Mutating a nanobody against an ArnR1-like winged helix-turn-helix protein

The target was the ArnR1-like winged helix-turn-helix domain-containing protein from Candidatus Bathyarchaeota archaeon.

Target sequence: MNSLRRQVRSRLSIIRDVLKCVKDEGKAPITRIMYGSRIPYDRLEPLLNELISKNILKRIENNGRKYYIITEKGNKLLNEIERFKNVLEKLGLEI

Starting nanobody, numbered sequentially along the chain: QVQLVESGGGLVQAGGSLRLSCAVSGRTISPKLLGWFRQAPGKEREFVAGIIWLFGITYVADSAKGRFTISRDNAKNSVYLQMDSLKPEDTALYYCAAERLYDDGTPGVYGEITYWGQGTQVTVSS

Predicted structure:
């Protein structure tokens, strides 16, 4: 039974959704990430800056437009998050 | 193999604090998922908090959010659960748990929680 927990995402789930969106796009402008992750700009931009500072994402500019791409470290983190969520699900638990 | 030893449980009054420790030993623990689980008599096991070791990213279950903090000490290979503002509902046997990897750290299908501590009892009186 999906409950209110799915409406209120944990920080881990928010990071997972952002990384997944960027990975699926290959390179993603912030507006695409906002749409794909359902995170408003005011909360998304600080998170993106944090992920960049930790070398989880990289920002590139192309023709004056800013895009985000996932790094090798970011892919490793995404995989670890997916495994964490999968393990909990197998135990009958949900984050 | 990975061995997990919990300590720090005990009897405490409501509103009090306890700090649980999990000493982790074995071949590979980083970047494994480490977490705390609890089970009260007659209830299902419940996830409490977890940490992704390599990245220091934590998650605390809604029932403990704002009251519990998970952390690590790389030098001591230890994971801690700081429990503040304890309630009678927090009374449970608390387990430290870790994921086993079957290959050289390739992510995916092989991850599962296979290492459990013996548990440490936390009892919160009103």
């Amino acid at each position: 039974m999906n409950s209110l927990r799915r409406q209120v995402r944990s920080r881990l789930s928010i990071i997972r959704d952002v990384l997944k969106c960027v990975k699926d796009e290959g390179k993603a402008p912030i507006t695409r990430i906002m749409y794909g992750s359902r995170i408003p700009y005011d909360r998304l931009e600080p998170l993106l800056n944090e992920l960049i500072s930790k070398n989880i994402l990289k920002r590139i500019e192309n023709n004056g437009r800013k895009y985000y791409i996932i790094t090798e470290k970011g892919n490793k983190l995404l995989n670890e998050i997916e495994r964490f969520k999968n393990v909990l699900e197998k135990l009958g638990l949900e984050i | 193999q990975v061995q997990l030893v919990e300590s720090g449980g005990g009897l405490v009054q409501a509103g009090g604090s306890l700090r649980l420790s999990c000493a982790v030993s074995g071949r590979t623990i980083s970047p494994k998922l480490l977490g705390w689980f609890r089970q009260a008599p007659g209830k299902e096991r419940e996830f409490v908090a977890g940490i992704i070791w390599l990245f220091g990213i934590t998650y605390v279950a809604d029932s403990a959010k704002g009251r519990f903090t998970i952390s690590r000490d790389n030098a001591k290979n230890s994971v801690y659960l700081q429990m503040d503002s304890l309630k009678p509902e927090d009374t449970a046997l608390y387990y430290c748990a870790a994921e086993r990897l079957y290959d050289d750290g390739t992510p995916g299908v092989y991850g599962e929680i296979t290492y459990w501590g013996q548990g440490t009892q936390v009892t919160v009186s009103s």

All structures and binding effects described here were predicted by computation, and none was measured.

1. Mutating binder Glu112 to Arg, in CDR3, was predicted to be deleterious. The mutation reversed a charge, but neither the starting nanobody nor the mutant could be placed on the target with confidence, so no contacts were available to explain the difference. The starting design remained the incumbent.

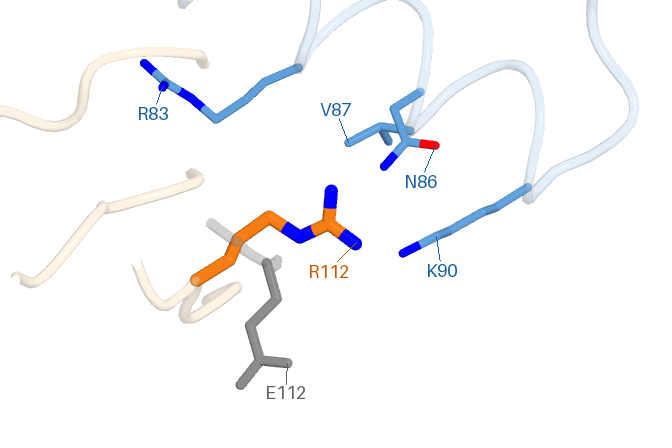
Binder Glu112 to Arg in superposition, with the old side chain in gray, the new one in orange, and target Arg83, Asn86, Val87 and Lys90 in blue. These views use one predicted model apiece and draw its polar contacts as dashes; only those that persist from model to model count as bonds in the text.

2. With binder Leu33 changed to Glu, in CDR1, predicted binding was reduced. A carboxylate is much harder to bury than a leucine side chain, which may have mattered, but the model still gave no reliable arrangement of the two proteins against which to check that idea. Leu33 stayed.

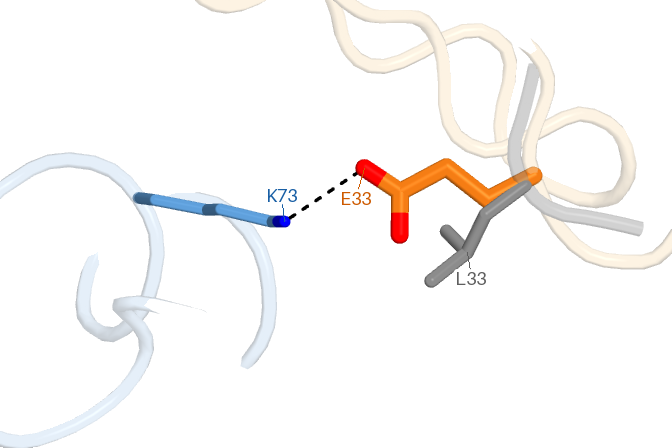
Binder Leu33 to Glu in superposition, with target Lys73.

3. When binder Ile113 was mutated to Phe, in CDR3, the modelled interaction got stronger. The nanobody now took up a defined position, with Phe113 resting against Val87 on a target helix. The broad aromatic ring plausibly covered this nonpolar spot better than the smaller, branched isoleucine could, although the old residue's contacts were unknown. This mutant became the incumbent.

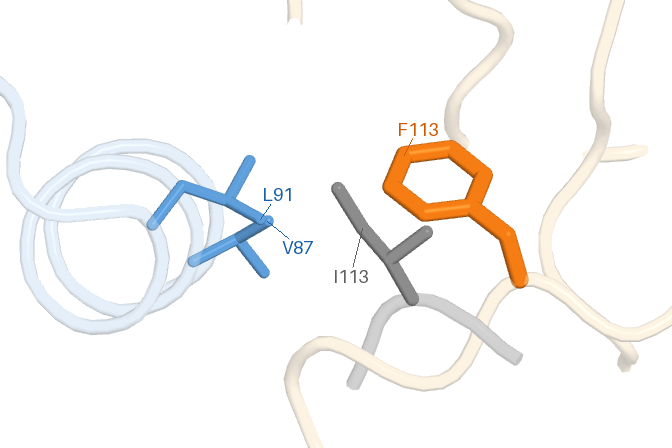
Binder Ile113 to Phe, with target Val87 and Leu91.

4. Changing binder Leu33 to Asn sharply reduced predicted binding. In the incumbent, this CDR1 leucine lay against target Phe84 and Val87, whereas the mutant lacked a dependable binding position. Asparagine is close to leucine in size, but its amide needs hydrogen-bond partners that those hydrophobic side chains cannot supply. Together with the earlier glutamate, this suggested that position 33 needed a nonpolar residue, and leucine was retained.

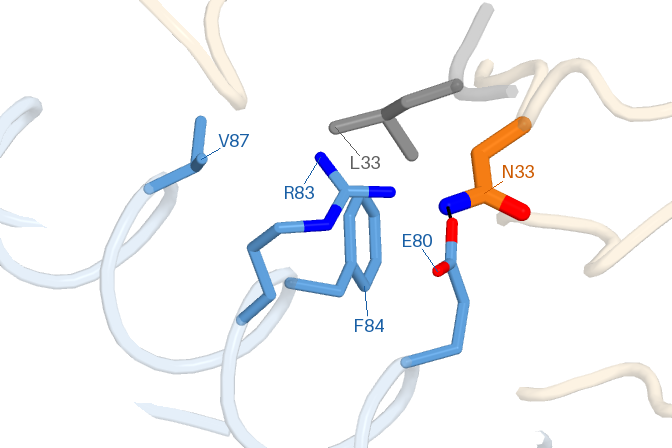
Binder Leu33 to Asn, with target Glu80, Arg83, Phe84 and Val87.

5. The binder mutation Gly50 to Thr, in CDR2, was predicted to be strongly deleterious. Gly50 had only grazed target Phe84, yet with threonine there the complex could no longer be modelled reliably. Glycine's lack of a side chain probably left room for the target ring or for neighbouring binder residues, so even a light contact could mark a tightly constrained position. The mutant was discarded.

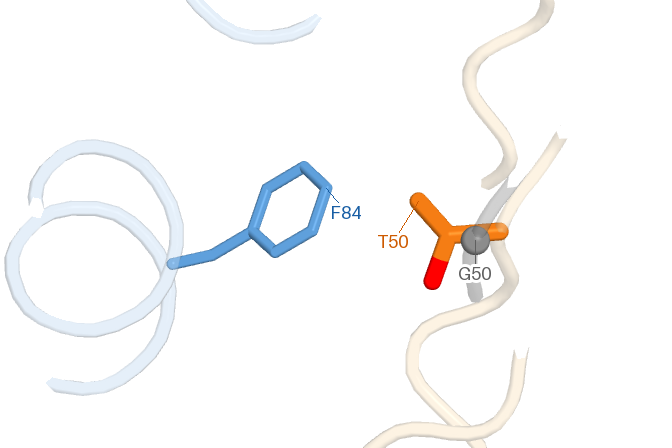
Binder Gly50 to Thr, with target Phe84.

6. Mutating binder Tyr110 to Ile, in CDR3, left predicted binding essentially unchanged. The tyrosine had leaned on target Arg83. The isoleucine instead lay against target Lys90 and hydrogen-bonded to it through its own backbone. The new contacts were apparently worth about as much as the old, and the incumbent kept Tyr110.

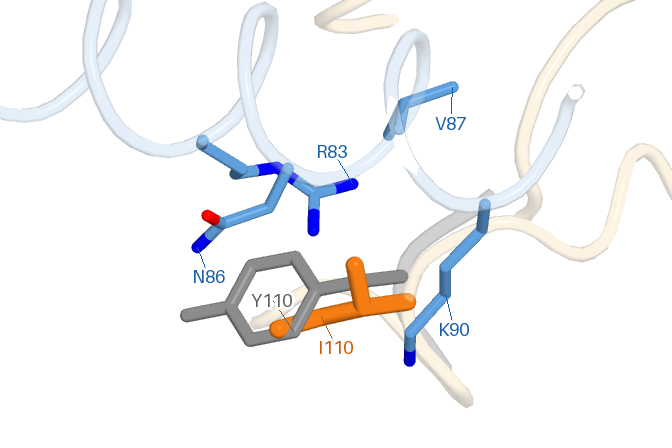
Binder Tyr110 to Ile, with target Arg83, Asn86, Val87 and Lys90.

7. After binder Ile52 was changed to Asp, in CDR2, the modelled interaction got much weaker. Ile52 had nestled against target Glu80, Ile81 and Phe84, while the mutant found no convincing placement. In the same arrangement, aspartate would have put a negative charge beside the target's Glu80 and against hydrophobic side chains. Repulsion and the cost of stripping water from that charge were the likely penalties. The mutation was not kept.

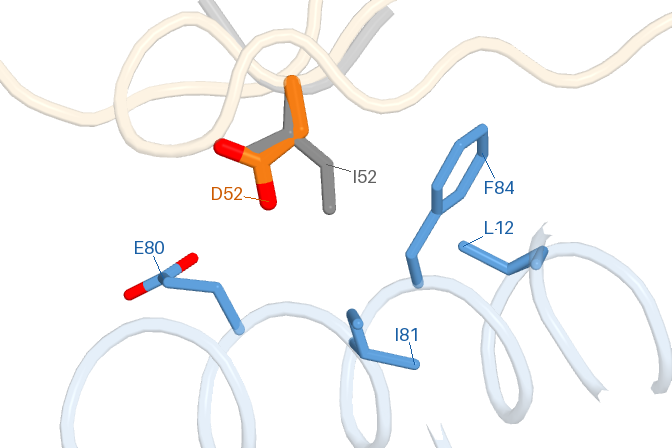
Binder Ile52 to Asp in superposition, with target Leu12, Glu80, Ile81 and Phe84.

8. Binder Tyr59 to Trp, also in CDR2, was predicted to be neutral. Tyrosine had touched target Ser10, Phe84 and Leu88 and hydrogen-bonded to the backbone of target Glu94. Tryptophan kept all of these except Ser10 and also reached target Leu12, Leu93 and Ile95, while binder Ile57 shifted from target Leu77 to Leu12. The site seemed to accept either aromatic residue, and the wider reach of the larger ring brought no clear advantage. Tyr59 remained.

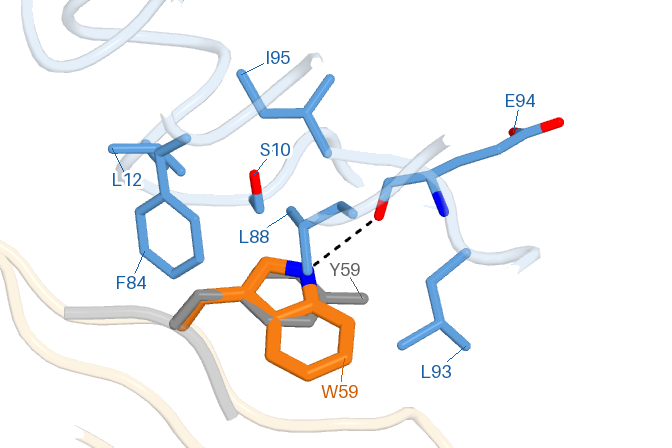
Binder Tyr59 to Trp, with target Ser10, Leu12, Phe84, Leu88, Leu93, Glu94 and Ile95.

9. With binder Glu99 mutated to Val, in CDR3, predicted binding was about unchanged. The glutamate had formed a salt bridge with target Arg83, whereas valine made no persistent contact with the target. Binder Tyr110 also came away from Arg83, while binder Ile57 and Tyr59 picked up target Leu12 and Ile95, respectively. Either the added packing compensated, or the salt bridge had contributed little, as is common where water competes for the charges. The incumbent stood.

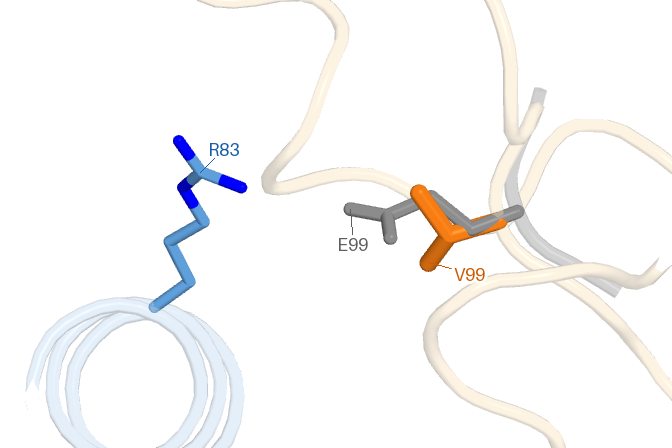
Binder Glu99 to Val, with target Arg83.

10. Changing binder Phe113 to Met made the modelled interaction far weaker. The ring had sat on target Val87, and without it the nanobody's position became uncertain again. Methionine is hydrophobic and fairly long, but it is also flexible, so the result suggested that a rigid, flat surface mattered here. Phe113 was retained.

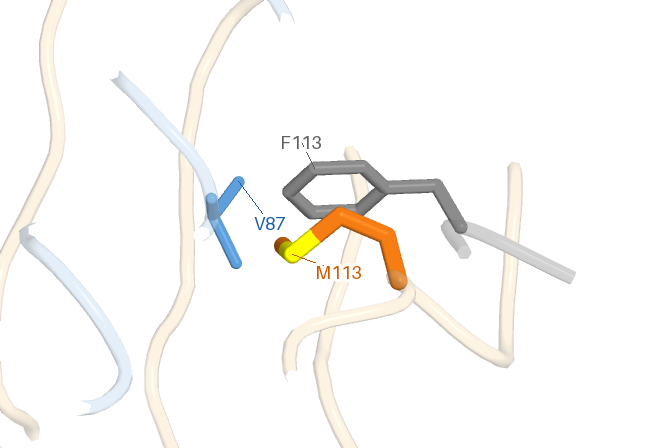
Binder Phe113 to Met, with target Val87.

11. Binder Phe113 to Leu was predicted to be strongly deleterious as well. No trustworthy complex emerged once leucine replaced the ring that had met target Val87. Isoleucine, methionine and leucine had now all fallen short of phenylalanine, pointing to a need for its size or aromatic shape beyond simple hydrophobicity. The incumbent was unaltered.

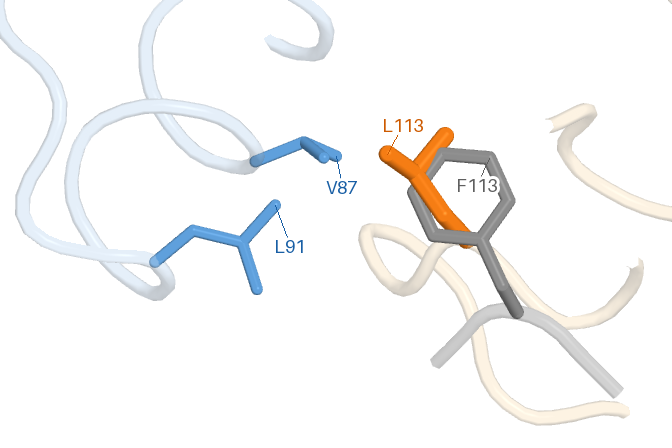
Binder Phe113 to Leu, with target Val87 and Leu91.

12. When binder Leu101 was mutated to Lys, in CDR3, predicted binding was improved. Neither residue touched the target consistently, so the contacts did not explain the gain. Lysine might have suited a solvent-facing position or influenced the loop's shape, but both ideas were conjecture. The mutant, carrying Lys101 and Phe113, became the incumbent.

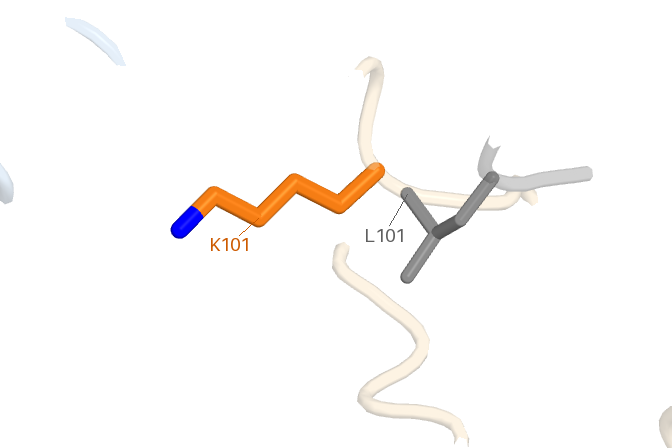
Binder Leu101 to Lys, with no target residue near enough to be drawn.

13. Mutating binder Gly50 to Asp greatly reduced predicted binding. Where glycine had brushed target Phe84, the nanobody now docked differently, with Asp50 touching and hydrogen-bonding to target Thr31 and forming a salt bridge with target Arg65. These attractive-looking contacts belonged to another binding mode, so they were no addition to the existing interface. That interface probably could not accommodate a charged side chain beside Phe84, and Gly50 stayed.

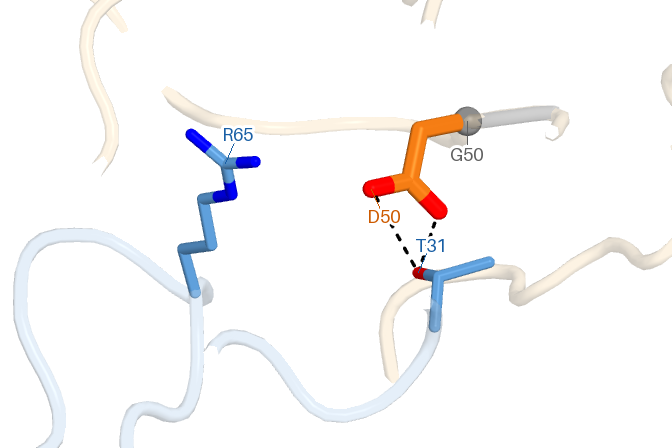
Binder Gly50 to Asp in superposition, with target Thr31 and Arg65.

14. Binder Ile52 to Thr was predicted to be beneficial. Threonine preserved the packing against target Glu80 and Phe84, gave up target Ile81 and added a hydrogen bond to Glu80. The backbones of binder Leu54 and Phe55 also gained hydrogen bonds to that glutamate, and Leu54 settled against target Lys76. In exchange, binder Lys32 lost its salt bridge to Glu80, and binder Tyr59 lost its contact with target Ser10 and its hydrogen bond to the target's Glu94 backbone. Threonine is branched like isoleucine but, unlike charged aspartate, can donate a side-chain hydrogen bond, which probably let CDR2 close around the target carboxylate. This mutant became the incumbent.

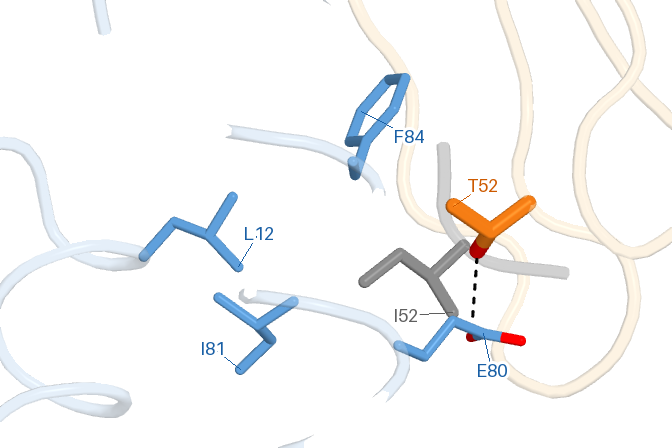
Binder Ile52 to Thr, with target Leu12, Glu80, Ile81 and Phe84.

15. Changing binder Lys32 to Arg, in CDR1, left the modelled interaction about as strong as before. Both residues lay against target Arg83, bringing positive charges close together. The mutation preserved the packing along with any repulsion, which plausibly explained the lack of effect. Lys32 was kept.

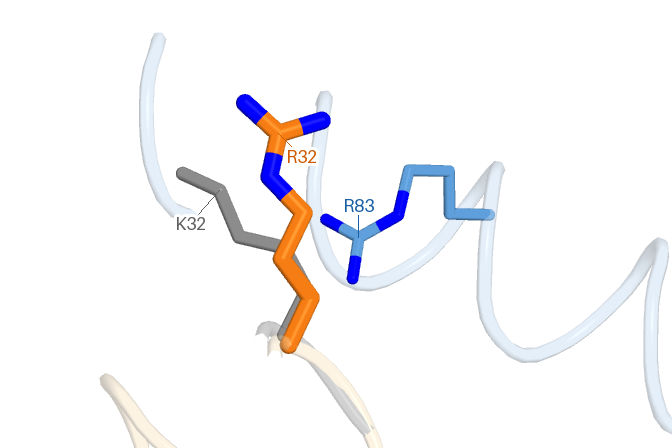
Binder Lys32 to Arg, with target Arg83.

16. With binder Gly50 mutated to Asn, the modelled interaction got much weaker. The incumbent's glancing contact with target Phe84 gave way to a complex with no well-defined geometry. Since uncharged threonine and asparagine had both fared badly, aspartate's charge could not be the whole explanation. Lack of room fitted all three, although all were also polar. The mutation was dropped.

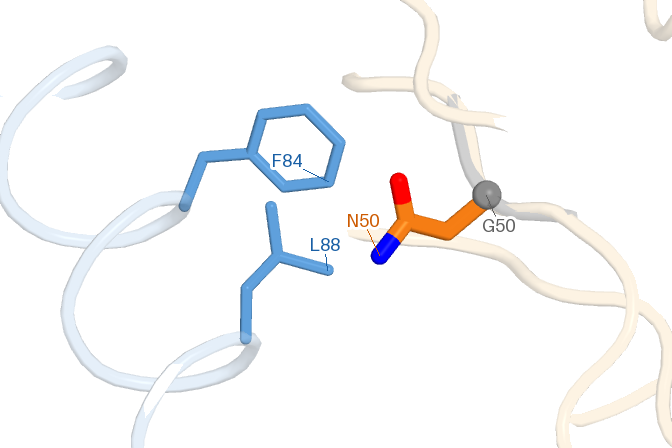
Binder Gly50 to Asn in superposition, with target Phe84 and Leu88.

The best design overall was mutant 14, which combined Ile113 to Phe, Leu101 to Lys and Ile52 to Thr. Its predicted binding was greatly improved over the start, and its interface was modelled with moderate confidence.

Final nanobody sequence: QVQLVESGGGLVQAGGSLRLSCAVSGRTISPKLLGWFRQAPGKEREFVAGITWLFGITYVADSAKGRFTISRDNAKNSVYLQMDSLKPEDTALYYCAAERKYDDGTPGVYGEFTYWGQGTQVTVSS

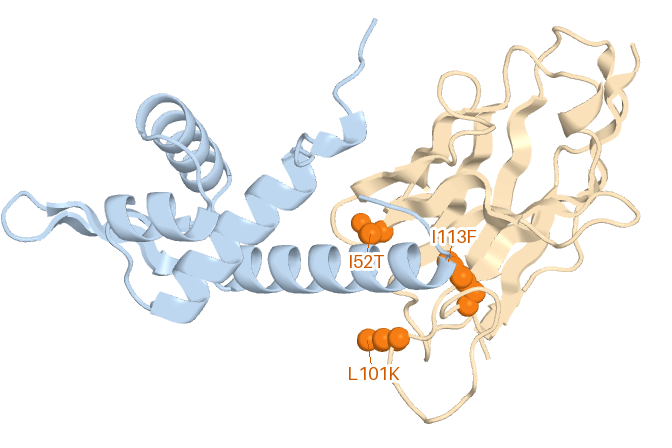
The whole final complex, with the target in pale blue, the binder in pale orange and the side chains that differ from the start as orange spheres.

Overall, the predictions favored a binder that covered the hydrophobic helical surface formed by target Phe84, Val87, Leu88 and Leu91, along with Leu93 in the adjoining loop. Binder Leu33, Ile57, Tyr59 and Phe113 supplied much of that cover, joined by framework Phe37 and Phe47. Among the residues tried, the preferences were for an aromatic phenylalanine at 113, a nonpolar leucine at 33 and glycine at 50, with either tyrosine or tryptophan at 59. Around target Glu80, they favored hydrogen-bond donors: the hydroxyl of binder Thr52 and the backbone of Leu54 and Phe55.

Charged contacts were less clearly important to predicted binding. The salt bridge from binder Glu99 to target Arg83 was dispensable when tested, and binder positions 32 and 110 tolerated the mutations tried. Binder Glu112 paired with target Lys90 in the final model, consistent with the earlier preference for glutamate over arginine, while Lys101 was favored without any steady contact. The predictions argued against polar or charged residues at binder position 33, added side chains at 50, a negative charge at 52, a charge reversal at 112 and aliphatic replacements for the ring at 113.